The target is the human adapter protein SH3BGRL: VIRVYIASSSGSTAIKKKQQDVLGFLEANKIGFEEKDIAANEENRKWMRENVPENSRPATGYPLPPQIFNESQYRGDYDAFFEARENNAVYAFLGLTAPPGSKEAEVQAKQQA

The starting binder is an antibody Fv, numbered sequentially along each chain: VH: EVQLVESGAEVKKPGSSVKVSCKASGGTFSNYAISWVRQAPGQGPEWMGWIIPILGIANYAPKFQGRVTITADDFAGTVYMELSSLRSEDTAMYYCARDEYWGSGMDVWGKGTTVTVSS VL: QSVLTQPPSVSAAPGQKVTISCSGSSSNIGNNYVSWYQQLPGTAPKLLIYDNNKRPSGIPDRFSGSKSGTSATLGITGLQTGDEANYYCGTWDSSLSAGVVFGGGTKLTVL

A model of the two together, with the target as the first chain:
């Protein structure tokens, strides 16, 4: 299951848009996911803090939402998601098999030729 | 090197309110928690609440719920704490403190400011 | 009465070691990270230990922290007269109306 850590009450328009972009993509592609709200839930904040790898953390402060996991395995932040989408590699980024007939499956088939 | 500076000492009458500011210098607090902690004479520290400006949340200790409001002005780099319905027991040193780890350690403290409540 | 219990005082001679205990419950120390603070007379608290046992930059390794079950311990070796201060433990309490809680403090005397 894909788990997306988000802040529902974020005061940042940029963070809200990034969260909506990730969640909207998952919904549009019928990818099952769970939202983990770090604003309202201290245990979600603690878990995210403990499970974002040290080399993926900012130089100061905490990693900012959205943060994307497949079960307990860290997949990346918004920038990683955006780059994967630009390269038709979102399913690979999420640790999922791209659907047959998708653009991502087509791109992967061409690269294996 | 981050420094936190609270606004100046205040003397207040019972029943009034006080608003203390905390400004970061030499750095930013945008993705940190900023706590307000008070310490009455001869007593230990007492956490009042915090704000995490980038997340848009503020949480208050139960003892202060309904009397304390913590706000931030990210543009000015300033956090405010307002305590209402003051009474003599509110006489204390008030600190702002940065919490890089959002609840597991306050790594930068202001020098504190005194609020005295007397009639 | 403090949610976290510390001995009110400890003492030892220069060069010796002391430990300061902090007792809590599963809703605080048991499931959350513990921090320790030093407060010299007339000054703000200073962080000594975060995340149970980690030292911020500039804190000498003669200060150490540990946690077992619902109790935490601050260790200070090579005591110096400048270590004479009040010491507080702190942690998140996850019970209803969650927030940060502090111990009542321990006064260290170096004689």
């Amino acid at each position: 299951v894909i788990r997306v850590y988000i802040a529902s009450s974020s005061g940042s328009t940029a963070i809200k848009k990034k969260q909506q972009d990730v969640l909207g993509f998952l919904e549009a592609n019928k990818i099952g996911f769970e939202e983990k709200d770090i604003a309202a839930n201290e245990e979600n904040r603690k878990w995210m803090r403990e499970n974002v790898p040290e080399n993926s953390r900012p130089a100061t402060g905490y990693p900012l939402p959205p943060q994307i996991f497949n079960e307990s395995q860290y997949r990346g932040d918004y920038d990683a998601f955006f780059e994967a989408r630009e390269n038709n590699a979102v399913y690979a980024f999420l640790g999922l098999t791209a659907p047959p007939g998708s653009k991502e499956a087509e791109v992967q088939a061409k690269q294996q030729a | 090197e981050v420094q936190l500076v609270e606004s100046g000492a205040e003397v207040k009458k019972p029943g009034s309110s006080v608003k203390v500011s905390c400004k970061a210098s030499g750095g930013t607090f945008s993705n940190y928690a900023i706590s307000w902690v008070r310490q009455a004479p001869g007593q230990g520290p007492e956490w009042m609440g915090w704000i995490i400006p980038i997340l848009g949340i503020a949480n208050y200790a139960p003892k202060f719920q309904g009397r304390v409001t913590i706000t931030a002005d990210d543009f000015a780099g300033t956090v405010y704490m307002e305590l209402s319905s003051l009474r003599s027991e509110d006489t204390a040193m008030y600190y702002c403190a940065r919490d890089e780890y959002w609840g597991s350690g306050m790594d930068v403290w202001g020098k504190g400011t005194t609020v005295t409540v007397s009639s | 009465q403090s949610v976290l219990t510390q001995p009110p005082s400890v003492s030892a001679a220069p060069g010796q070691k002391v430990t300061i205990s902090c007792s809590g419950s599963s809703s605080n120390i048991g499931n959350n990270y513990v921090s320790w603070y030093q407060q010299l007379p007339g000054t703000a608290p200073k962080l000594l230990i975060y995340d149970n046992n980690k030292r911020p930059s500039g804190i000498p390794d003669r200060f150490s922290g540990s946690k077992s079950g619902t109790s935490a311990t601050l260790g200070i070796t090579g005591l110096q007269t400048g270590d004479e201060a009040n010491y507080y433990c702190g942690t998140w309490d996850s019970s209803l109306s969650a927030g940060v809680v502090f111990g009542g403090g321990t006064k260290l005397t170096v004689l």

On the target, a charged helix presents Glu42, Arg45, Lys46, Arg49 and Glu50 to the light chain and CDR-H3. Neighbouring target loops, including Ser9, Ser10, Ile38, Gly61 and Tyr62, meet the heavy chain. All structures and binding effects here, however plausible, are predictions rather than measurements. Each mutant is built from and compared with the reference, the best design so far.

## Mutant 1

Q: Heavy Gly103, Met106 and Val108 make no steady target contact. What does heavy G103D + M106F + V108Y do?

A: Predicted affinity is slightly lower. Heavy Asp103 forms a salt bridge with target Arg49, but the other swaps, which add no contacts, may offset it.

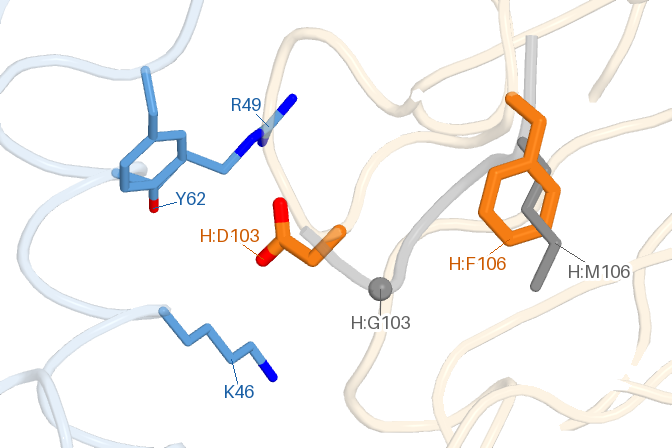
Heavy G103D + M106F near target Lys46, Arg49 and Tyr62, with old side chains gray, new ones orange and target residues blue. Each close-up shows one of several predicted models, with close polar atoms joined by dashes; the discussion ignores those that don't recur across predictions.

## Mutant 2

Q: Light Asn32 grazes target Lys46, while heavy Gly103 and light Val100 lack target partners. How does heavy G103D + light N32D + light V100W fare?

A: Predicted affinity is about the same. The binder shifts, and heavy Asp103 pairs with target Arg57 but also nears target Glu54, so attraction and repulsion may cancel.

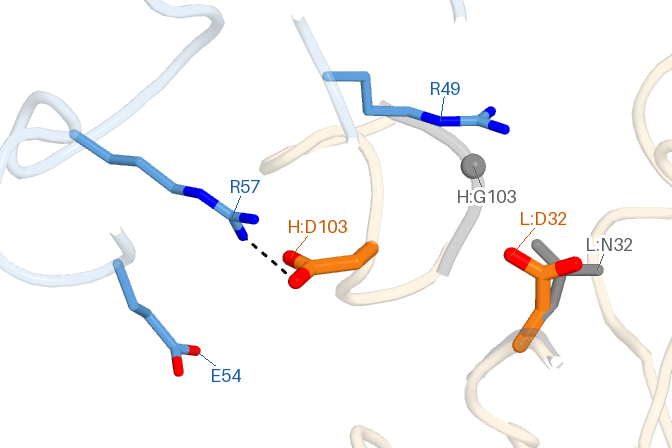
Heavy G103D + light N32D near target Arg49, Glu54 and Arg57, with the old binder overlaid on the new pose.

## Mutant 3

Q: What does heavy G103E do alone, replacing that uninvolved glycine?

A: It is expected to enhance affinity slightly and becomes the reference. Heavy Glu103 forms a salt bridge with target Arg45, suggesting that an acid suits this largely basic surface.

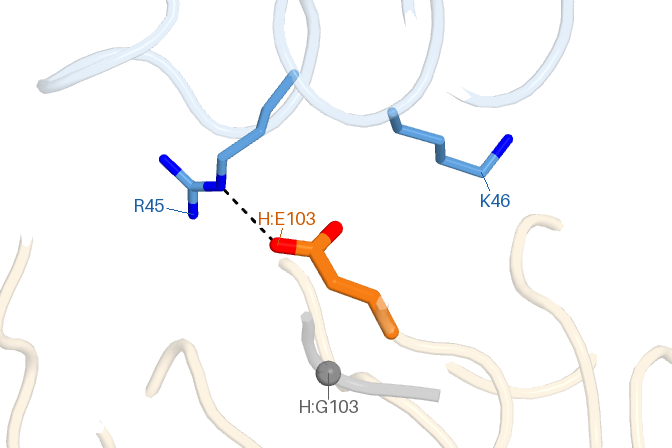
Heavy G103E beside target Arg45 and Lys46.

## Mutant 4

Q: Heavy Glu103 pairs with target Arg45, heavy Ser104 hydrogen-bonds to target Arg49, and heavy Gly105 has no partner. What follows from heavy E103Y + S104D + G105A?

A: Predicted affinity is slightly lower. Heavy Asp104 bridges both arginines, while heavy Tyr103 only brushes the target. Relocating the acid may not repay the lost interactions.

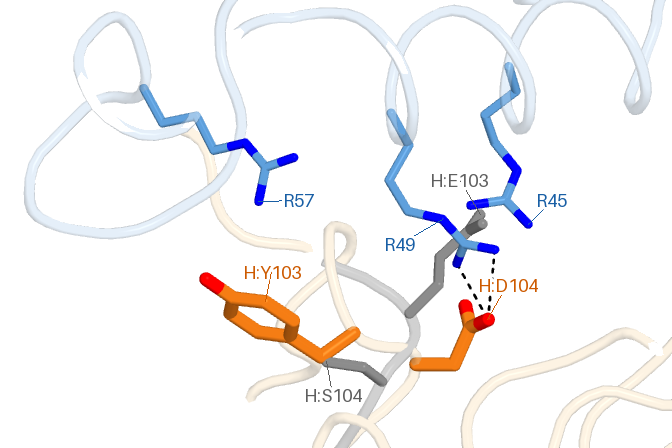
Heavy E103Y + S104D near target Arg45, Arg49 and Arg57, with the old binder overlaid on the new pose.

## Mutant 5

Q: Heavy Ile52 grazes target Tyr62, and heavy Asn59 grazes target Arg45, the partner of heavy Glu103. What about heavy I52F + N59D + E103D?

A: Predicted affinity is higher, and all three swaps enter the reference. Heavy Phe52 rests against target Tyr62, and heavy Asp103 pairs with target Arg49. Aromatic packing plausibly helps, though no swap can be credited alone.

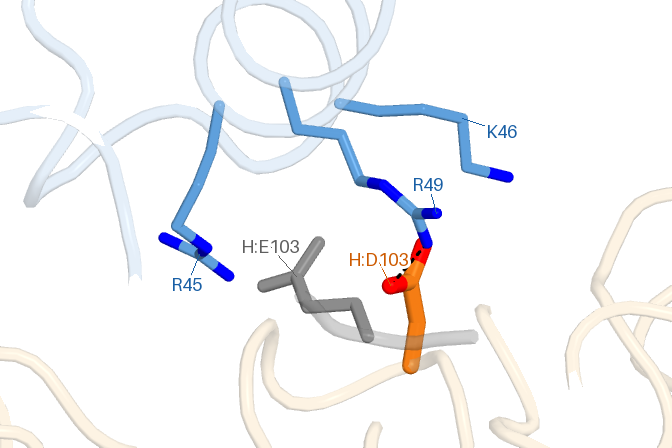
Heavy E103D beside target Arg45, Lys46 and Arg49.

## Mutant 6

Q: Heavy Leu55 lies against target Ile38, Arg45 and Tyr62. Does heavy L55I matter?

A: Predicted affinity hardly changes, so leucine stays. Isoleucine keeps target Ile38 and Tyr62 and trades Arg45 for Ala39, suggesting that a similarly sized aliphatic group fits.

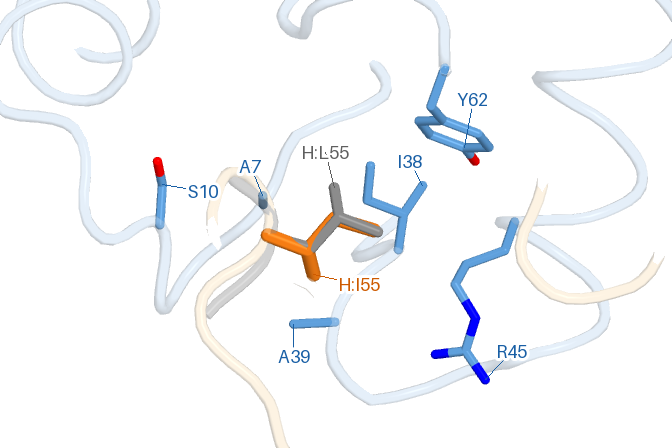
Heavy L55I among target Ile38, Ala39, Arg45 and Tyr62.

## Mutant 7

Q: Heavy Glu100 hydrogen-bonds to the target's Gly61 backbone, and light Trp92 to target Glu42. What does heavy E100A + light W92N do?

A: The pair is expected to reduce affinity. Heavy Ala100 makes a backbone bond to target Gly61, but light Asn92 loses target Glu42 and the binder shifts. Either smaller side chain could be responsible.

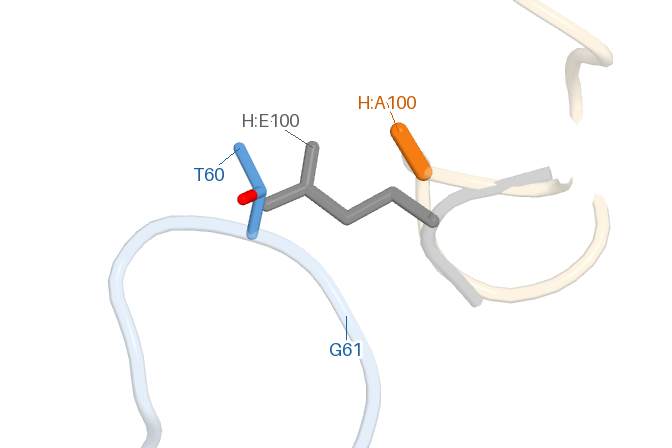
Heavy E100A near target Thr60 and Gly61, with the old binder overlaid on the new pose.

## Mutant 8

Q: Heavy Ser35 and Asp59 lack steady contacts, and light Asn32 brushes target Glu42 and Lys46. How does heavy S35H + heavy D59K + light N32E fare?

A: Predicted affinity stays level, and the reference stands. Light Glu32 gains a salt bridge to target Lys46, perhaps offset by repulsion from target Glu42.

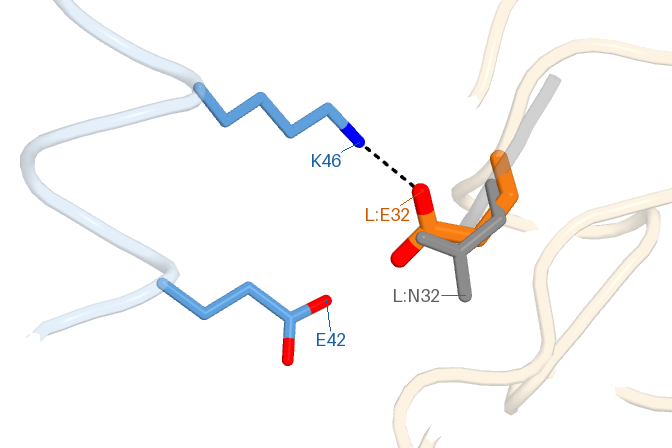
Light N32E beside target Glu42 and Lys46.

## Mutant 9

Q: Heavy Glu100 both touches and hydrogen-bonds to target Gly61, while heavy Ser35 and Asp59 lack partners. What about heavy S35H + D59K + E100D?

A: Predicted affinity is lower, although heavy Lys59 pairs with target Glu42. Heavy Asp100 keeps the hydrogen bond but not the packing, and heavy Phe52 loses target Tyr62. The shorter acid may support this region less well.

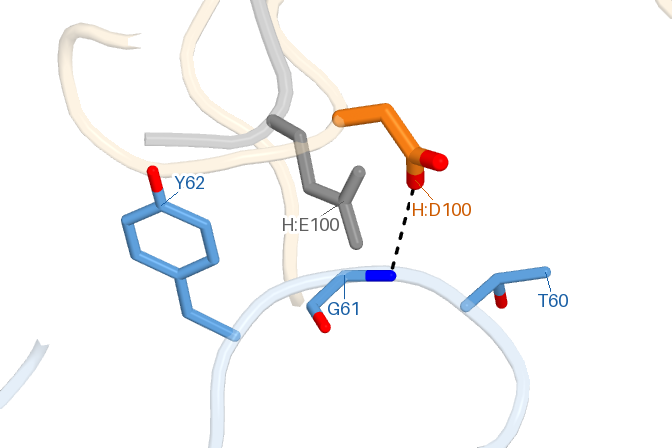
Heavy E100D beside target Thr60, Gly61 and Tyr62.

## Mutant 10

Q: What does heavy S35H + D59K do alone, at those two partnerless positions?

A: Predicted affinity is slightly higher, making this the reference. Neither new residue steadily touches the target, so direct contacts do not explain the gain. By comparison, light N32E in mutant 8 appears mildly costly, and heavy E100D in mutant 9 more so.

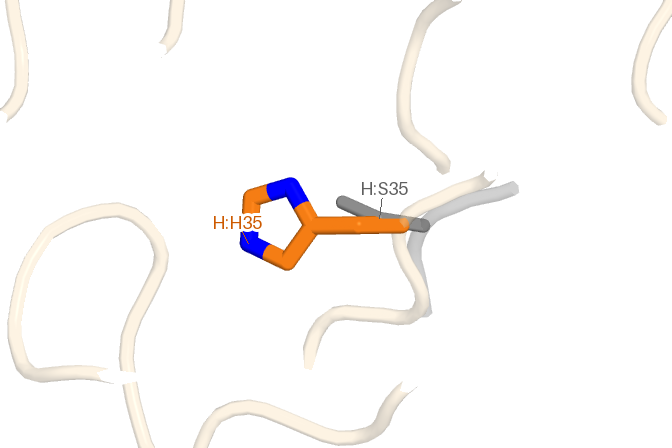
Heavy S35H, with no target residue close enough to draw.

## Mutant 11

Q: Heavy Trp102 lies against target Arg45, Lys46, Arg49 and Tyr62, while heavy Gly27 has no partner. What follows from heavy G27F + W102Y?

A: These swaps are expected to reduce affinity. Heavy Tyr102 bonds to the target's Lys46 backbone but packs against only Arg45 and Tyr62. The smaller ring probably covers less surface, though heavy Phe27 could act indirectly.

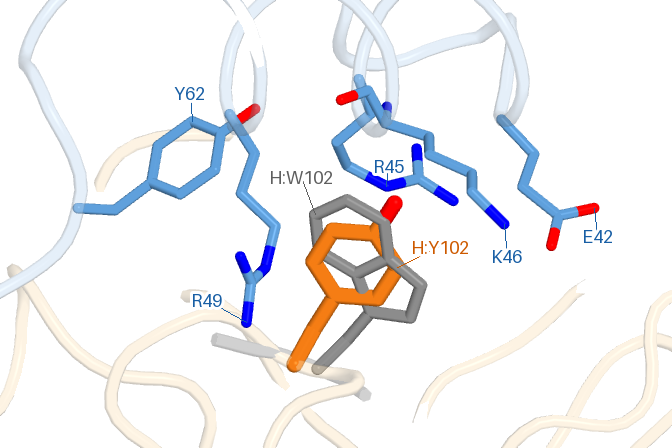
Heavy W102Y among target Arg45, Lys46, Arg49 and Tyr62.

## Mutant 12

Q: Heavy Leu55 now nestles among target Ala7, Ile38, Tyr62 and Pro65, and light Asn32 grazes target Glu42 and Lys46. How does heavy L55F + light N32Q fare?

A: Predicted affinity is far lower. Heavy Phe55 touches more residues and light Gln32 bonds to target Lys46, but heavy Trp50, Gly56 and Ile57 lose contacts. The bulky ring may displace its neighbours, though its effect is not isolated.

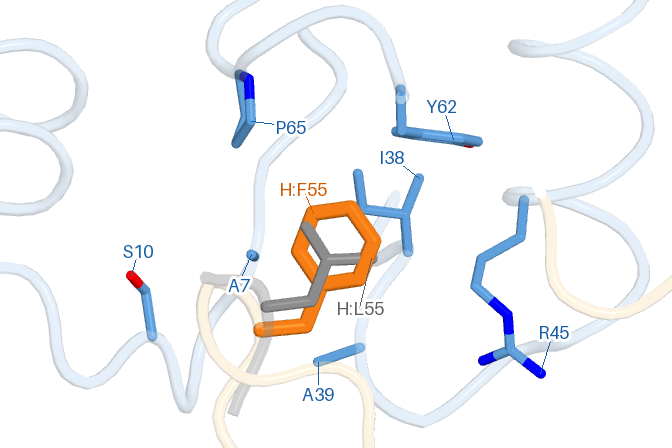
Heavy L55F among target Ala7, Ile38, Tyr62 and Pro65.

## Mutant 13

Q: In that same pocket, heavy Leu55 also makes backbone hydrogen bonds to target Ser9 and Ser10. What does heavy L55Q do?

A: It is expected to reduce affinity greatly. Glutamine retains only target Tyr62 and Pro65 and loses both bonds. A polar amide likely suits this hydrophobic pocket poorly.

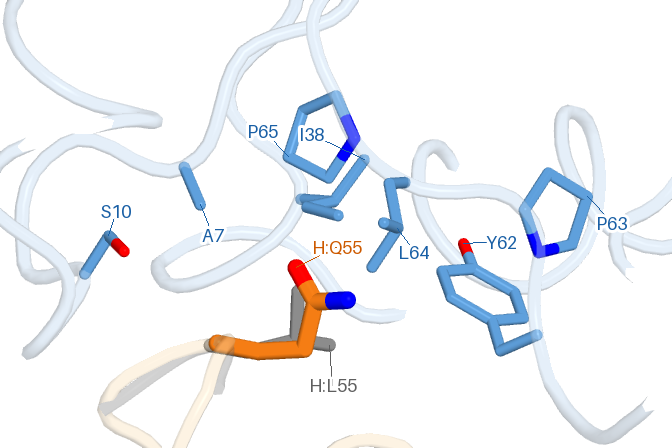
Heavy L55Q among target Ala7, Ser10, Ile38, Tyr62 and Pro65.

## Mutant 14

Q: Light Ala98 brushes target Glu42, while light Lys54 and Gly99 lack partners. What about light K54R + A98G + G99P?

A: Predicted affinity is lower. The swapped residues gain no contacts, leaving the cause unclear. Glycine and proline might reshape CDR-L3.

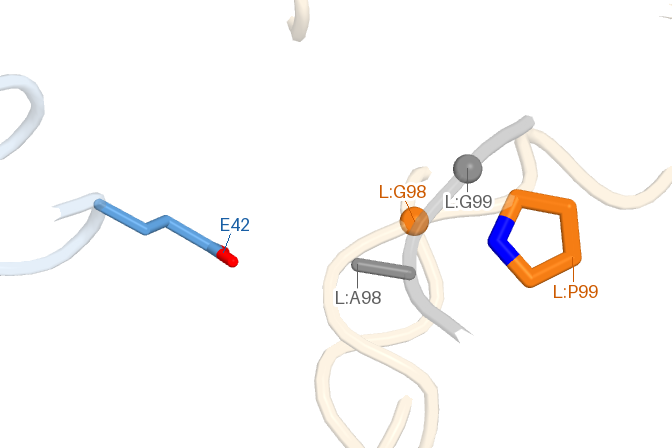
Light A98G + G99P near target Glu42.

## Mutant 15

Q: Heavy Asn31 hydrogen-bonds to the target backbone at Thr60 and Tyr62, and light Ser94 to target Glu42. What does heavy N31R + light S94T do?

A: Predicted affinity is essentially unchanged, so neither swap is kept. Heavy Arg31 adds packing against target Pro58 and Leu64, while light Thr94 loses the hydrogen bond, possibly an even trade.

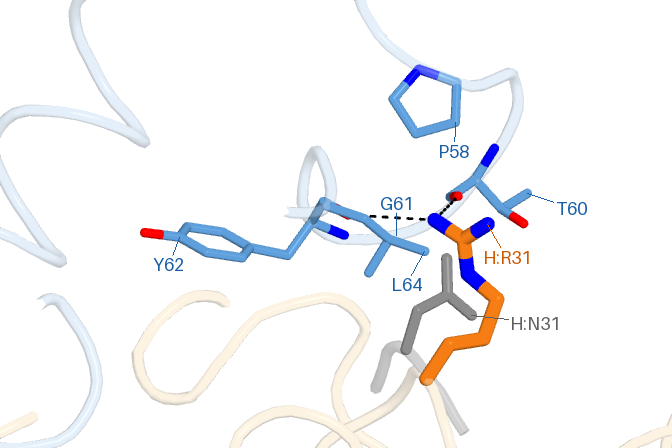
Heavy N31R near target Pro58, Thr60, Tyr62 and Leu64.

## The final design

The best design overall is mutant 10: VH: EVQLVESGAEVKKPGSSVKVSCKASGGTFSNYAIHWVRQAPGQGPEWMGWIFPILGIAKYAPKFQGRVTITADDFAGTVYMELSSLRSEDTAMYYCARDEYWDSGMDVWGKGTTVTVSS VL: QSVLTQPPSVSAAPGQKVTISCSGSSSNIGNNYVSWYQQLPGTAPKLLIYDNNKRPSGIPDRFSGSKSGTSATLGITGLQTGDEANYYCGTWDSSLSAGVVFGGGTKLTVL

It carries heavy S35H + I52F + N59K + G103D relative to the start. Its predicted affinity is far higher than the starting binder's, with moderate confidence in the modelled interface.

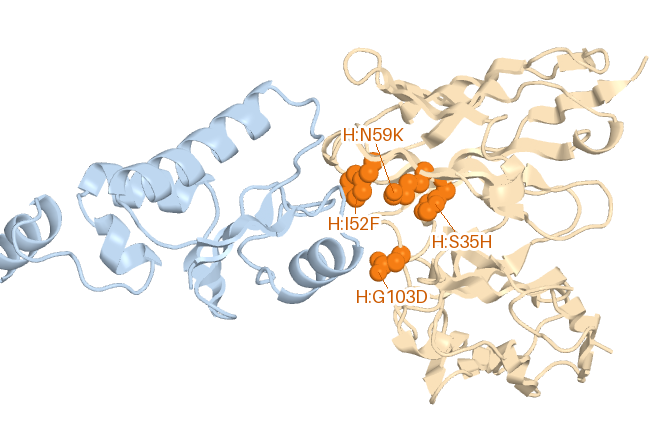
The final complex, with the target pale blue, the binder pale orange and side chains that differ from the start as orange spheres.

## What this target wants

The predictions favor a medium-sized aliphatic residue, leucine or isoleucine, at heavy 55, and aromatic heavy Phe52 and Trp102 around target Tyr62. They also favor an acid at heavy 103 facing target Arg45 or Arg49, glutamate at heavy 100 beside target Gly61, and light Trp92 against target Glu42. The evidence for these three aromatic residues comes only from combined swaps. Heavy His35 and Lys59 together add a little without steady contact.

The predictions disfavor polar glutamine and probably bulky rings at heavy 55, as well as shorter side chains at heavy 100. New acids placed near the target's own acids bring no predicted gain, even when they form a salt bridge.